Minibinder design against a Eubacteriales rubrerythrin diiron-binding domain-containing protein

Target sequence: MAQTNYNDLEALKIAIRIEKRGEAFYSRATSLTSNKDTKAMLEELSVQEADHASTFQKIYNELSEKKHEFDDLYLYEPEVAAYLRAMGQAAVFPSDERLKEIMEHVVDIKEVLKIGVQAEKDSILFYTEMIINARYVEAKDAFRKLLKEEKKHLIDLQTKLNSYIYKS

Starting binder: SEEEIEELWEEYQRLQNELFEAADEIEDSGSYSPEEIREFKEMFKELVRVFIQLVEAIEEFEEEDD

Structure prediction before any mutation:
């Protein structure tokens, strides 16, 4: 029996988890390179993901207090609910335990950058879907704003990855 | 199986790239037309189906050793 009671609150919870895992991912990734510029980029990405998590947390708290302005019974479409359920289980970025395993076996910064590129693509798709479906205006606006930032993250990561691929 | 997981992962990445291009075109237009939203949602439904299969395959593979 599928869980189908997803709304803006649940979407925000998953967004917060995505951003917190992104913070941890990029923070740990700094130990896999001695390149000063790459390390600085990864550190900046980690800080930005933490700021994103804080932004979503504030909106979540505000929405939780405003339940009378938004119908408690409104639910996302079944496809979106299924996606949110799956994302809650797997997440865009690896869990802490999975991340430790990956970092213990990854010997190449290129592989870490590839994981980051895929995670940012997942985030972009997630935020795009949330922009379409969100009912709380501040949540929708937050997803729009952060979507633009995640696209910048993708460009930065892809550019850095390309510099390693084509220099080899 | 590991082979099944690899095939599902490759399919997921293919769909992810197609959806990413569709999402980018929507943003570039500056608006969401009904046709563009419908096409995005149809591809998104397929991505969700593959993602759920991938998660289930990974969980089954890991549990078979226990």
């Amino acid at each position: 029996m599928a869980q189908t009671n997803y709304n803006d609150l649940e979407a925000l919870k998953i967004a917060i988890r995505i951003e917190k895992r992104g913070e941890a991912f990029y923070s740990r990734a700094t130990s896999l390179t001695s390149n000063k510029d790459t390390k600085a980029m990864l550190e900046e990405l980690s800080v930005q993901e933490a700021d994103h998590a804080s932004t979503f947390q504030k909106i979540y708290n505000e929405l939780s207090e405003k339940k009378h302005e938004f119908d408690d019974l409104y639910l996302y479409e079944p496809e979106v609910a299924a996606y949110l359920r799956a994302m809650g289980q797997a997440a865009v970025f690896p869990s802490d335990e999975r991340l430790k395993e990956i970092m213990e076996h990854v010997v190449d910064i290129k592989e870490v950058l590839k994981i980051g590129v895929q995670a940012e693509k997942d985030s972009i798709l997630f935020y795009t879907e949330m922009i379409i479906n969100a009912r709380y205006v501040e949540a929708k606006d937050a997803f729009r704003k952060l979507l633009k930032e995640e696209k910048k993250h993708l460009i930065d990561l892809q550019t850095k990855l390309n510099s390693y691929i084509y220099k080899s | 199986s590991e082979e099944e997981i690899e095939e599902l992962w490759e399919e997921y990445q293919r769909l992810q790239n197609e959806l990413f291009e569709a999402a980018d075109e929507i943003e570039d237009s500056g608006s969401y037309s009904p046709e563009e939203i419908r096409e995005f949602k149809e591809m998104f439904k397929e991505l969700v189906r593959v993602f759920i299969q991938l998660v289930e395959a990974i969980e089954e593979f890991e549990e078979e050793d226990d």

None of these binders has been made or assayed; all structures and binding effects are computed predictions.

Trial 1. The starting binder, which is the first template, takes threonine in place of Gln13, tyrosine in place of Phe20 and Phe51, and valine in place of Phe40. On the target, Gln13 grazes Gln118; Phe20 packs against Lys121, Ile124 and Leu154; Phe40 against Thr128, Glu129 and Ile132; and Phe51 against Ala86 and Met87. Predicted affinity after these substitutions stands below the template's. No reliable binding arrangement emerges. Hydroxyls at greasy contacts or lost bulk at position 40 could be responsible.

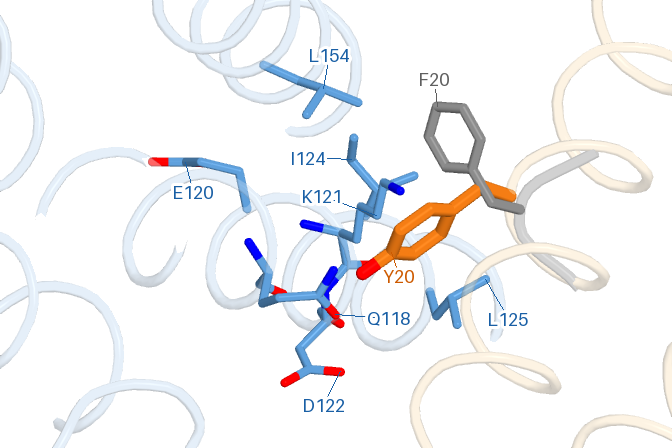
Tyrosine in place of Phe20, overlaid on the earlier pose near target Lys121, Ile124 and Leu154, with the old side chain gray, the new orange and target residues blue. Throughout, dashed lines are the polar contacts of just the one model drawn; the text goes by what most predictions agree on, which may be fewer bonds.

Trial 2. The binder takes asparagine in place of Asp24, isoleucine in place of Phe40 and glutamine in place of Phe51. Asp24 forms a salt bridge with the target's Lys151, and both phenylalanines pack as above. The set is a predicted loss for binding. The pose is uncertain, perhaps because a charge pair and both aromatic rings disappear together.

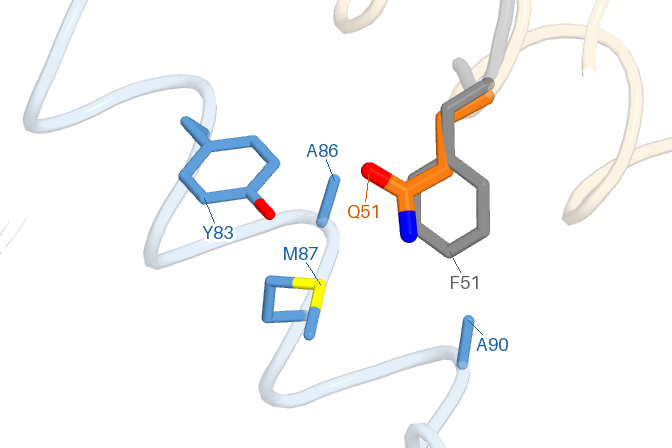
Glutamine in place of Phe51, near target Tyr83, Ala86 and Met87.

Trial 3. Alanine goes in place of Gln16, Leu47 and Val55, and glutamine in place of Leu19. Gln16 hydrogen-bonds to the target's Asp122 and lies against Lys121 and Leu125. Leu19 also packs on Leu125, which Leu47 only brushes, while Val55 grazes Gln89 and Ala90. As a result of these substitutions, predicted affinity decreases. The binder cannot be placed reliably; thinning the nonpolar cover of Leu125 while removing the hydrogen bond is a plausible cause.

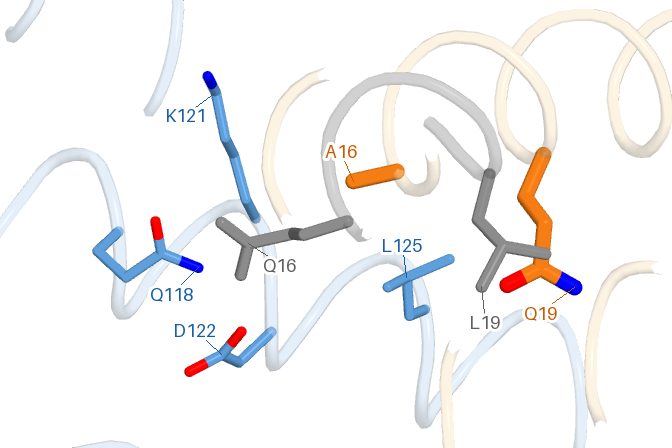
Alanine in place of Gln16 and glutamine in place of Leu19, near target Asp122 and Leu125.

Trial 4. This variant has methionine in place of Gln16, aspartate in place of Leu19, leucine in place of Phe44 and tyrosine in place of Lys45. Gln16 and Leu19 meet at the target's Leu125, Phe44 rests on Tyr83 and Glu129, and Lys45 pairs with Glu79. Computed affinity falls below that of the template. No dependable pose is found. A charge beside Leu125 is one suspect, along with the loss of polar partners for Asp122 and Glu79.

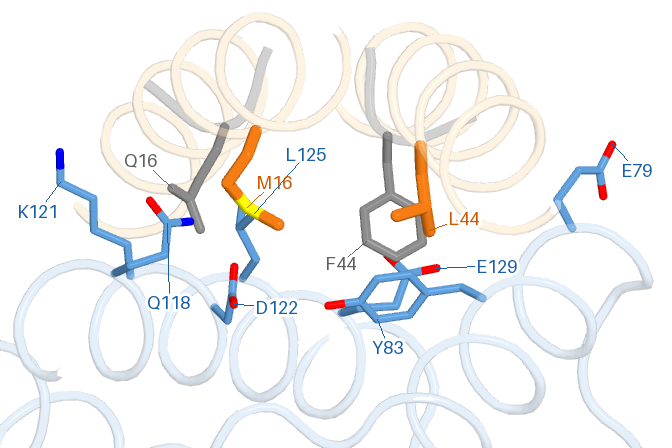
Methionine in place of Gln16 and leucine in place of Phe44, near target Tyr83, Asp122 and Glu129.

Trial 5. The substitutions are asparagine in place of Gln16, alanine in place of Leu47 and glutamate in place of Phe51. The old residues respectively bond to the target's Asp122, brush Leu125 and cover Ala86 and Met87. The combination is a modelled loss for binding. Placement is again uncertain. Asparagine may be too short for Asp122, and glutamate probably suits the nonpolar patch poorly.

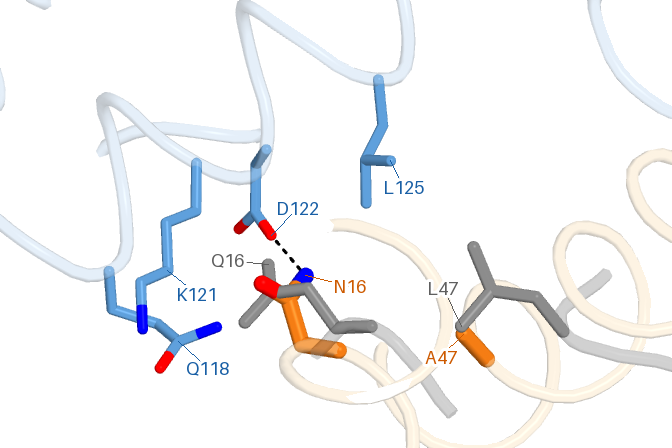
Asparagine in place of Gln16 and alanine in place of Leu47, near target Asp122 and Leu125.

Trial 6. The binder takes aspartate in place of Asn17, which just reaches the target's Lys121, and glycine in place of Phe44, which lies on Tyr83 and Glu129. With these substitutions, expected affinity decreases. There is no trustworthy pose. Glycine is the likelier cause, since it removes a packing ring and tends to loosen helices.

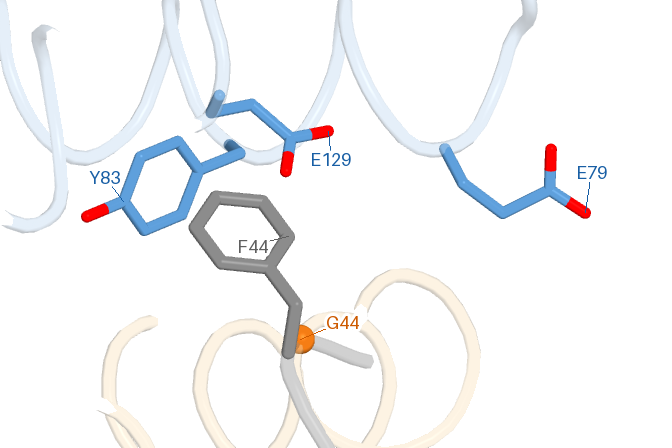
Glycine in place of Phe44, near target Glu79, Tyr83 and Glu129.

Trial 7. Tyrosine goes in place of Leu47, which skims the target's Leu125, and tryptophan in place of Phe51, which covers Ala86 and Met87. Predicted affinity stands above the template's, and this variant becomes the template. Tyr47 packs on Leu125 and hydrogen-bonds to Asp122, while Trp51 spreads over Met87, Ala90, Ala91 and Val92. The binder's Phe44 gains contact with Leu125 and Phe126, though its Lys41 loses salt bridges to Glu77 and Glu129. The larger rings probably fill the interface better, but their shares cannot be separated.

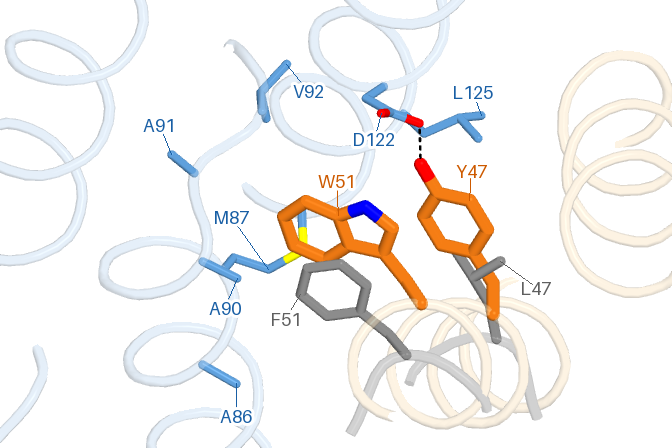
Tyrosine in place of Leu47 and tryptophan in place of Phe51, near target Met87, Ala90, Asp122 and Leu125.

Trial 8. The only substitution is tryptophan in place of Phe20, which now touches the target's Lys121, Ile124, Leu125 and Leu154. It is a predicted loss for binding. Trp20 keeps Ile124 and Leu154 and reaches Lys151, but leaves Lys121 and Leu125. The larger ring seems too bulky to sit where phenylalanine does.

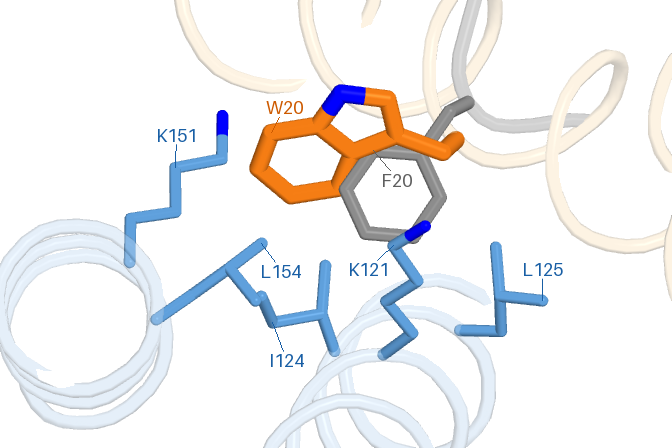
Tryptophan in place of Phe20, near target Lys121, Ile124, Leu125, Lys151 and Leu154.

Trial 9. The binder takes arginine in place of Gln16, leucine in place of Phe20, methionine in place of Val48 and phenylalanine in place of Trp51. Gln16 bonds to the target's Asp122, Phe20 sits as before, and Val48 and Trp51 both touch Met87. Predicted affinity roughly holds, and the template stays. Arg16 forms a salt bridge with Asp122, and Leu20 gives up Leu154. Met48 reaches Glu79, Val80 and Tyr83, while Phe51 covers Tyr83, Ala86 and Met87. Gains and losses may be cancelling.

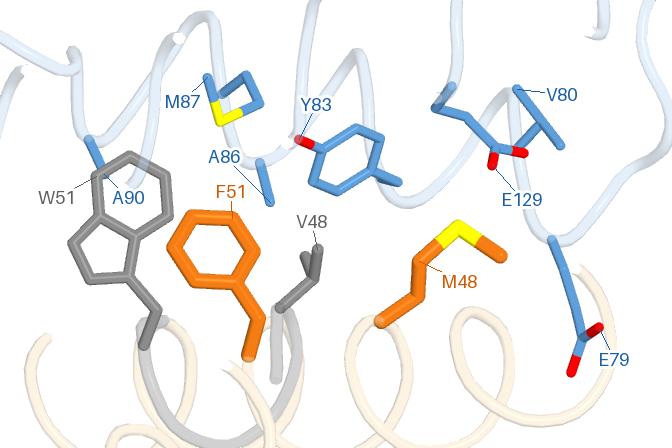
Methionine in place of Val48 and phenylalanine in place of Trp51, near target Val80, Tyr83 and Met87.

Trial 10. Leucine goes in place of Phe20 alone, replacing the ring that spans the target's Lys121, Ile124, Leu125 and Leu154. Modelled affinity stands above the template's, so the substitution is carried forward. Leu20 keeps all these partners except Leu154. Together with the tryptophan result, this suggests that a compact aliphatic chain fits best here, and that the other substitutions in trial 9 offset its benefit.

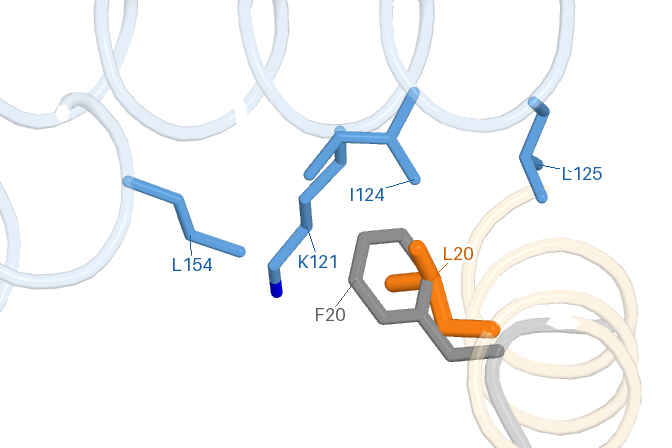
Leucine in place of Phe20, near target Lys121, Ile124, Leu125 and Leu154.

Trial 11. This variant has glutamate in place of Asn17, alanine in place of Leu19, threonine in place of Ser33 and aspartate in place of Glu56. Asn17 grazes the target's Lys121 and Leu19 packs on Leu125; the others have no lasting contact. The set is a predicted gain for binding and enters the template. Glu17 forms a salt bridge with Lys121, Ala19 still touches Leu125, and Thr33 and Asp56 remain uninvolved. The binder's Tyr47, Trp51 and Ile52 pick up Tyr83, Ala86 and Ala82 respectively, while its Glu27 loses a salt bridge to Lys151. The new charge pair and closer seating may both contribute.

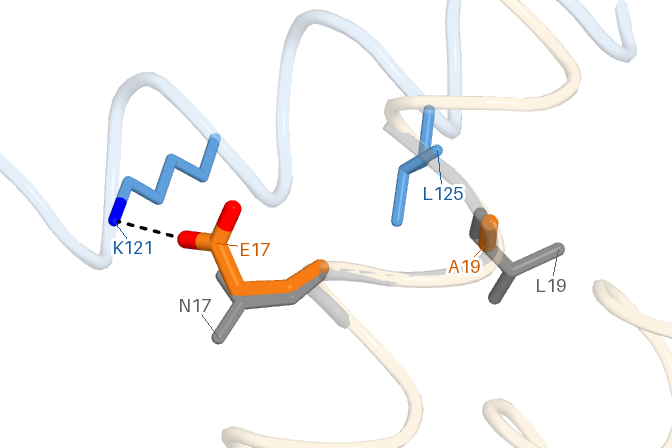
Glutamate in place of Asn17 and alanine in place of Leu19, near target Lys121 and Leu125.

Trial 12. Histidine goes in place of Tyr12 and Lys41, and tryptophan in place of Gln16. Tyr12 and Gln16 hydrogen-bond to the target's Asp122, Gln16 also to the Gln118 backbone, and Lys41 engages Glu129 and Asn133. As a result, computed affinity decreases sharply. His12 hardly reaches Asp122, His41 moves to Val80, and Trp16 lies across Lys121, Leu125 and Leu154, bonding to the Lys121 backbone. The binder's Glu17 and Leu20 both lose Lys121. Tryptophan may crowd its neighbors while the polar anchors come undone.

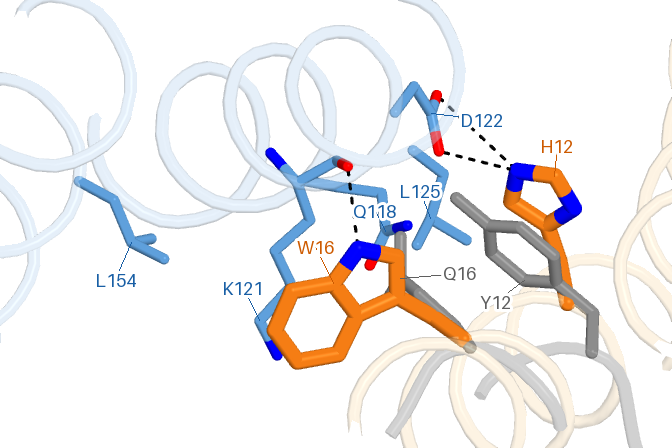
Histidine in place of Tyr12 and tryptophan in place of Gln16, near target Lys121, Asp122 and Leu125.

Trial 13. The binder takes arginine in place of Glu17, threonine in place of Asp24, leucine in place of Ile37 and methionine in place of Phe44. Glu17 and Asp24 pair with the target's Lys121 and Lys151, Ile37 touches Ile132, and Phe44 packs on Tyr83, Leu125 and Glu129. Predicted affinity ends up below the template's. Arg17 and Thr24 find no steady partner, Leu37 keeps Ile132, and Met44 loses Glu129. Leaving both lysines unpaired is a likely cost.

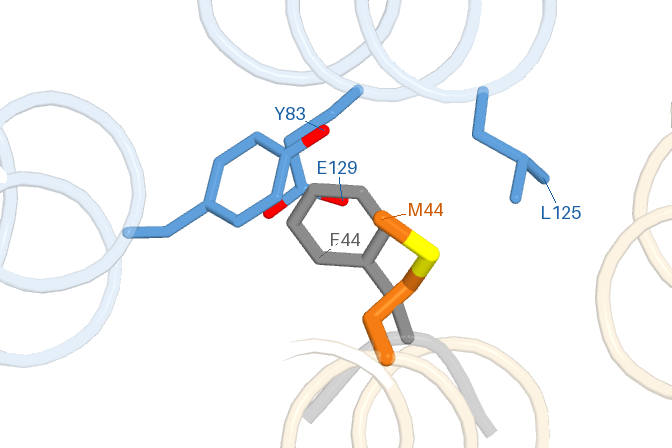
Methionine in place of Phe44, near target Tyr83, Leu125 and Glu129.

Trial 14. Aspartate goes in place of Gln16, isoleucine in place of Phe40 and Tyr47, and histidine in place of Lys45. Gln16 and Tyr47 bond to the target's Asp122, Phe40 stretches from Leu125 to Ile132, and Lys45 now pairs with Glu77. The set is a large predicted loss for binding. No credible pose remains. Asp122 probably suffers from trading hydrogen-bond donors for a like charge, and the missing rings may add to the damage.

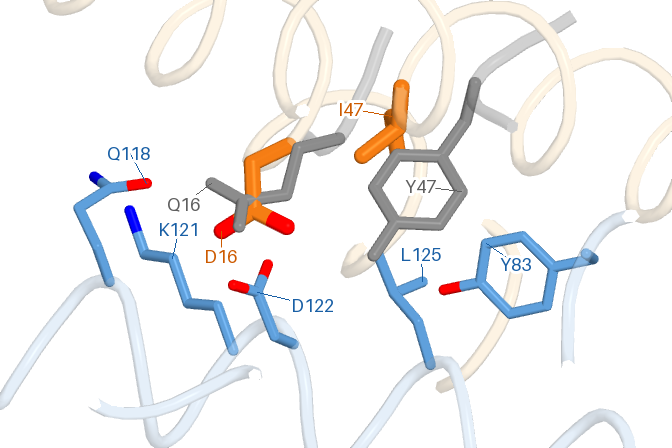
Aspartate in place of Gln16 and isoleucine in place of Tyr47, near target Tyr83, Asp122 and Leu125.

Trial 15. The substitutions are arginine in place of Lys41, alanine in place of Val48 and asparagine in place of Asp65. Lys41 engages the target's Glu129 and Asn133, Val48 touches Tyr83, and Asp65 has no steady partner. Expected affinity approximately holds, leaving the template unchanged. Arg41 reproduces the salt bridge and hydrogen bond, Ala48 still meets Tyr83, and Asn65 stays free, so the interface appears little altered.

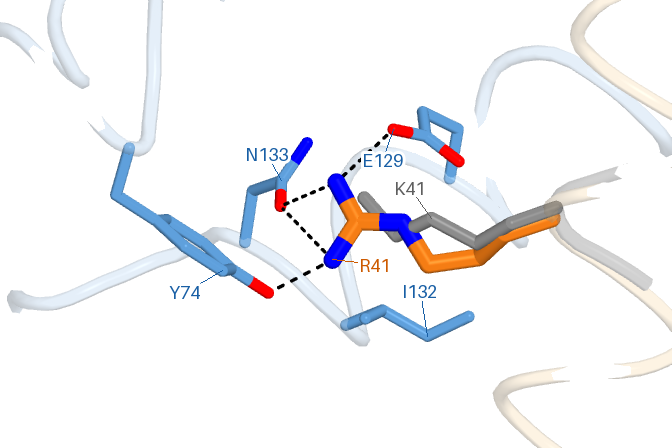
Arginine in place of Lys41, near target Glu129, Ile132 and Asn133.

Trial 16. The binder takes asparagine in place of Ala23, which sits against the target's Thr128, and isoleucine in place of the loop residue Tyr32, which covers Ile131 and Ile132. Modelled affinity stands below the template's. Asn23 adds hydrogen bonds to Thr128 and Lys151, but Ile32 makes no lasting contact. Uncovering the target's isoleucines may cost more than those bonds return.

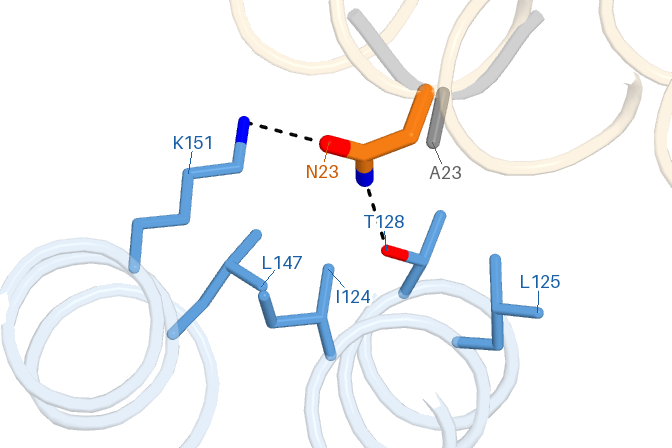
Asparagine in place of Ala23, near target Thr128 and Lys151.

Trial 17. Arginine goes in place of Lys41, the partner of the target's Glu129 and Asn133, and valine in place of Ile52, which touches Ala82. The pair is predicted to be about binding-neutral and is not kept. Arg41 preserves lysine's contacts, while Val52 falls short of the target. Either long cation seems to serve at position 41, and the Ala82 contact looks minor.

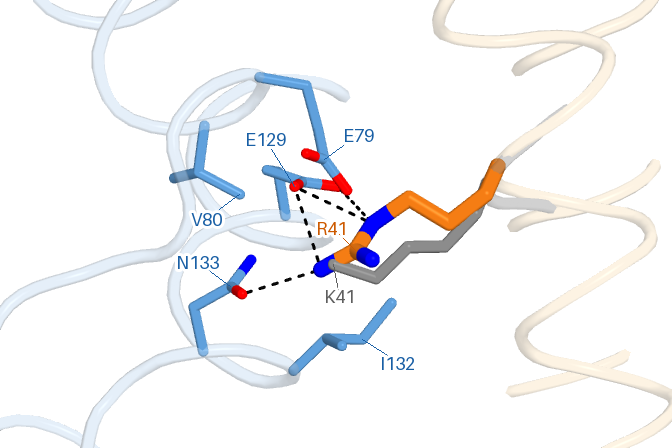
Arginine in place of Lys41, near target Val80, Glu129 and Asn133.

Trial 18. This variant has tyrosine in place of Trp9, histidine in place of Glu27 and proline in place of Glu39. Trp9 packs on the target's Gln118, Glu27 grazes Leu147 and Lys151, and Glu39 has no steady contact. As a result, predicted affinity increases, and the substitutions are kept. His27 hydrogen-bonds to Thr128 and Lys151 and packs on Thr128 and Leu147. Tyr9 only skims Gln118, Pro39 has no steady partner, and the binder's Ala23 and Phe40 lose Thr128 and Glu129 respectively. Histidine's polar ring is the likeliest source of the gain, though it is not tried alone.

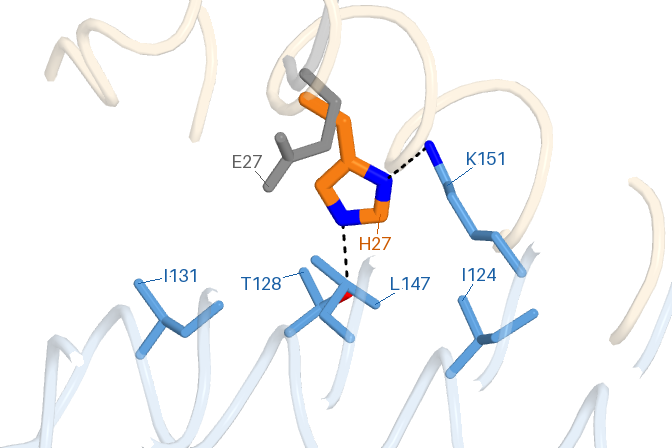
Histidine in place of Glu27, near target Thr128, Leu147 and Lys151.

The trial 18 design is the best overall, with a confidently modelled interface and predicted binding far better than that of the starting binder.

Final binder: SEEEIEELYEEYQRLQEEALEAADEIHDSGSYTPEEIRPFKEMFKEYVRVWIQLVDAIEEFEEEDD

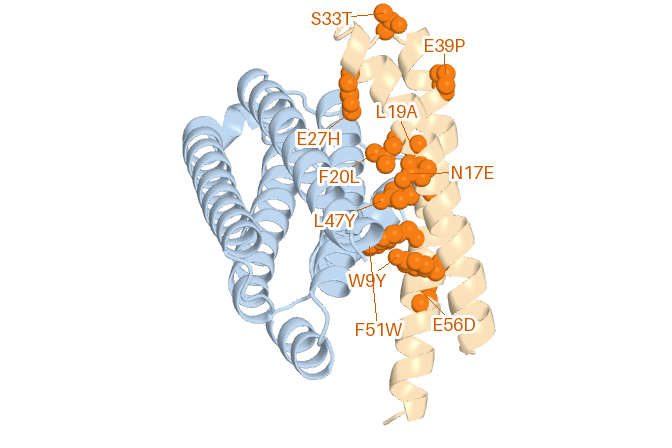
The final complex, with the target pale blue, the binder pale orange and side chains that differ from the start as orange spheres.

The predictions favor a binder that covers the target's nonpolar helical surface around Tyr83, Met87, Leu125 and Ile132. Aromatic side chains at binder positions 32, 40, 44, 47 and 51 do much of this, with tyrosine at 47 and tryptophan at 51 improving the design as a pair. Position 20 prefers leucine to phenylalanine or tryptophan, the only preference established by single substitutions. Alanine suffices at 19 and 48.

Around that core, the predictions favor hydrogen-bond donors at binder positions 12, 16 and 47 for the target's Asp122, and acids at 17 and 24 for its Lys121 and Lys151. The binder's 41 suits lysine or arginine facing Glu129, its 45 a lysine near Glu77 and Glu79, and its 27 a histidine against Thr128, Leu147 and Lys151.

The predictions disfavor extra bulk at binder position 20. Judging from combined substitutions only, they also argue against removing the rings at 32, 40, 44 or 47, putting polar or charged side chains at 19 or 51, placing a short, acidic or bulky aromatic residue at 16, and leaving the target's lysines without acidic partners.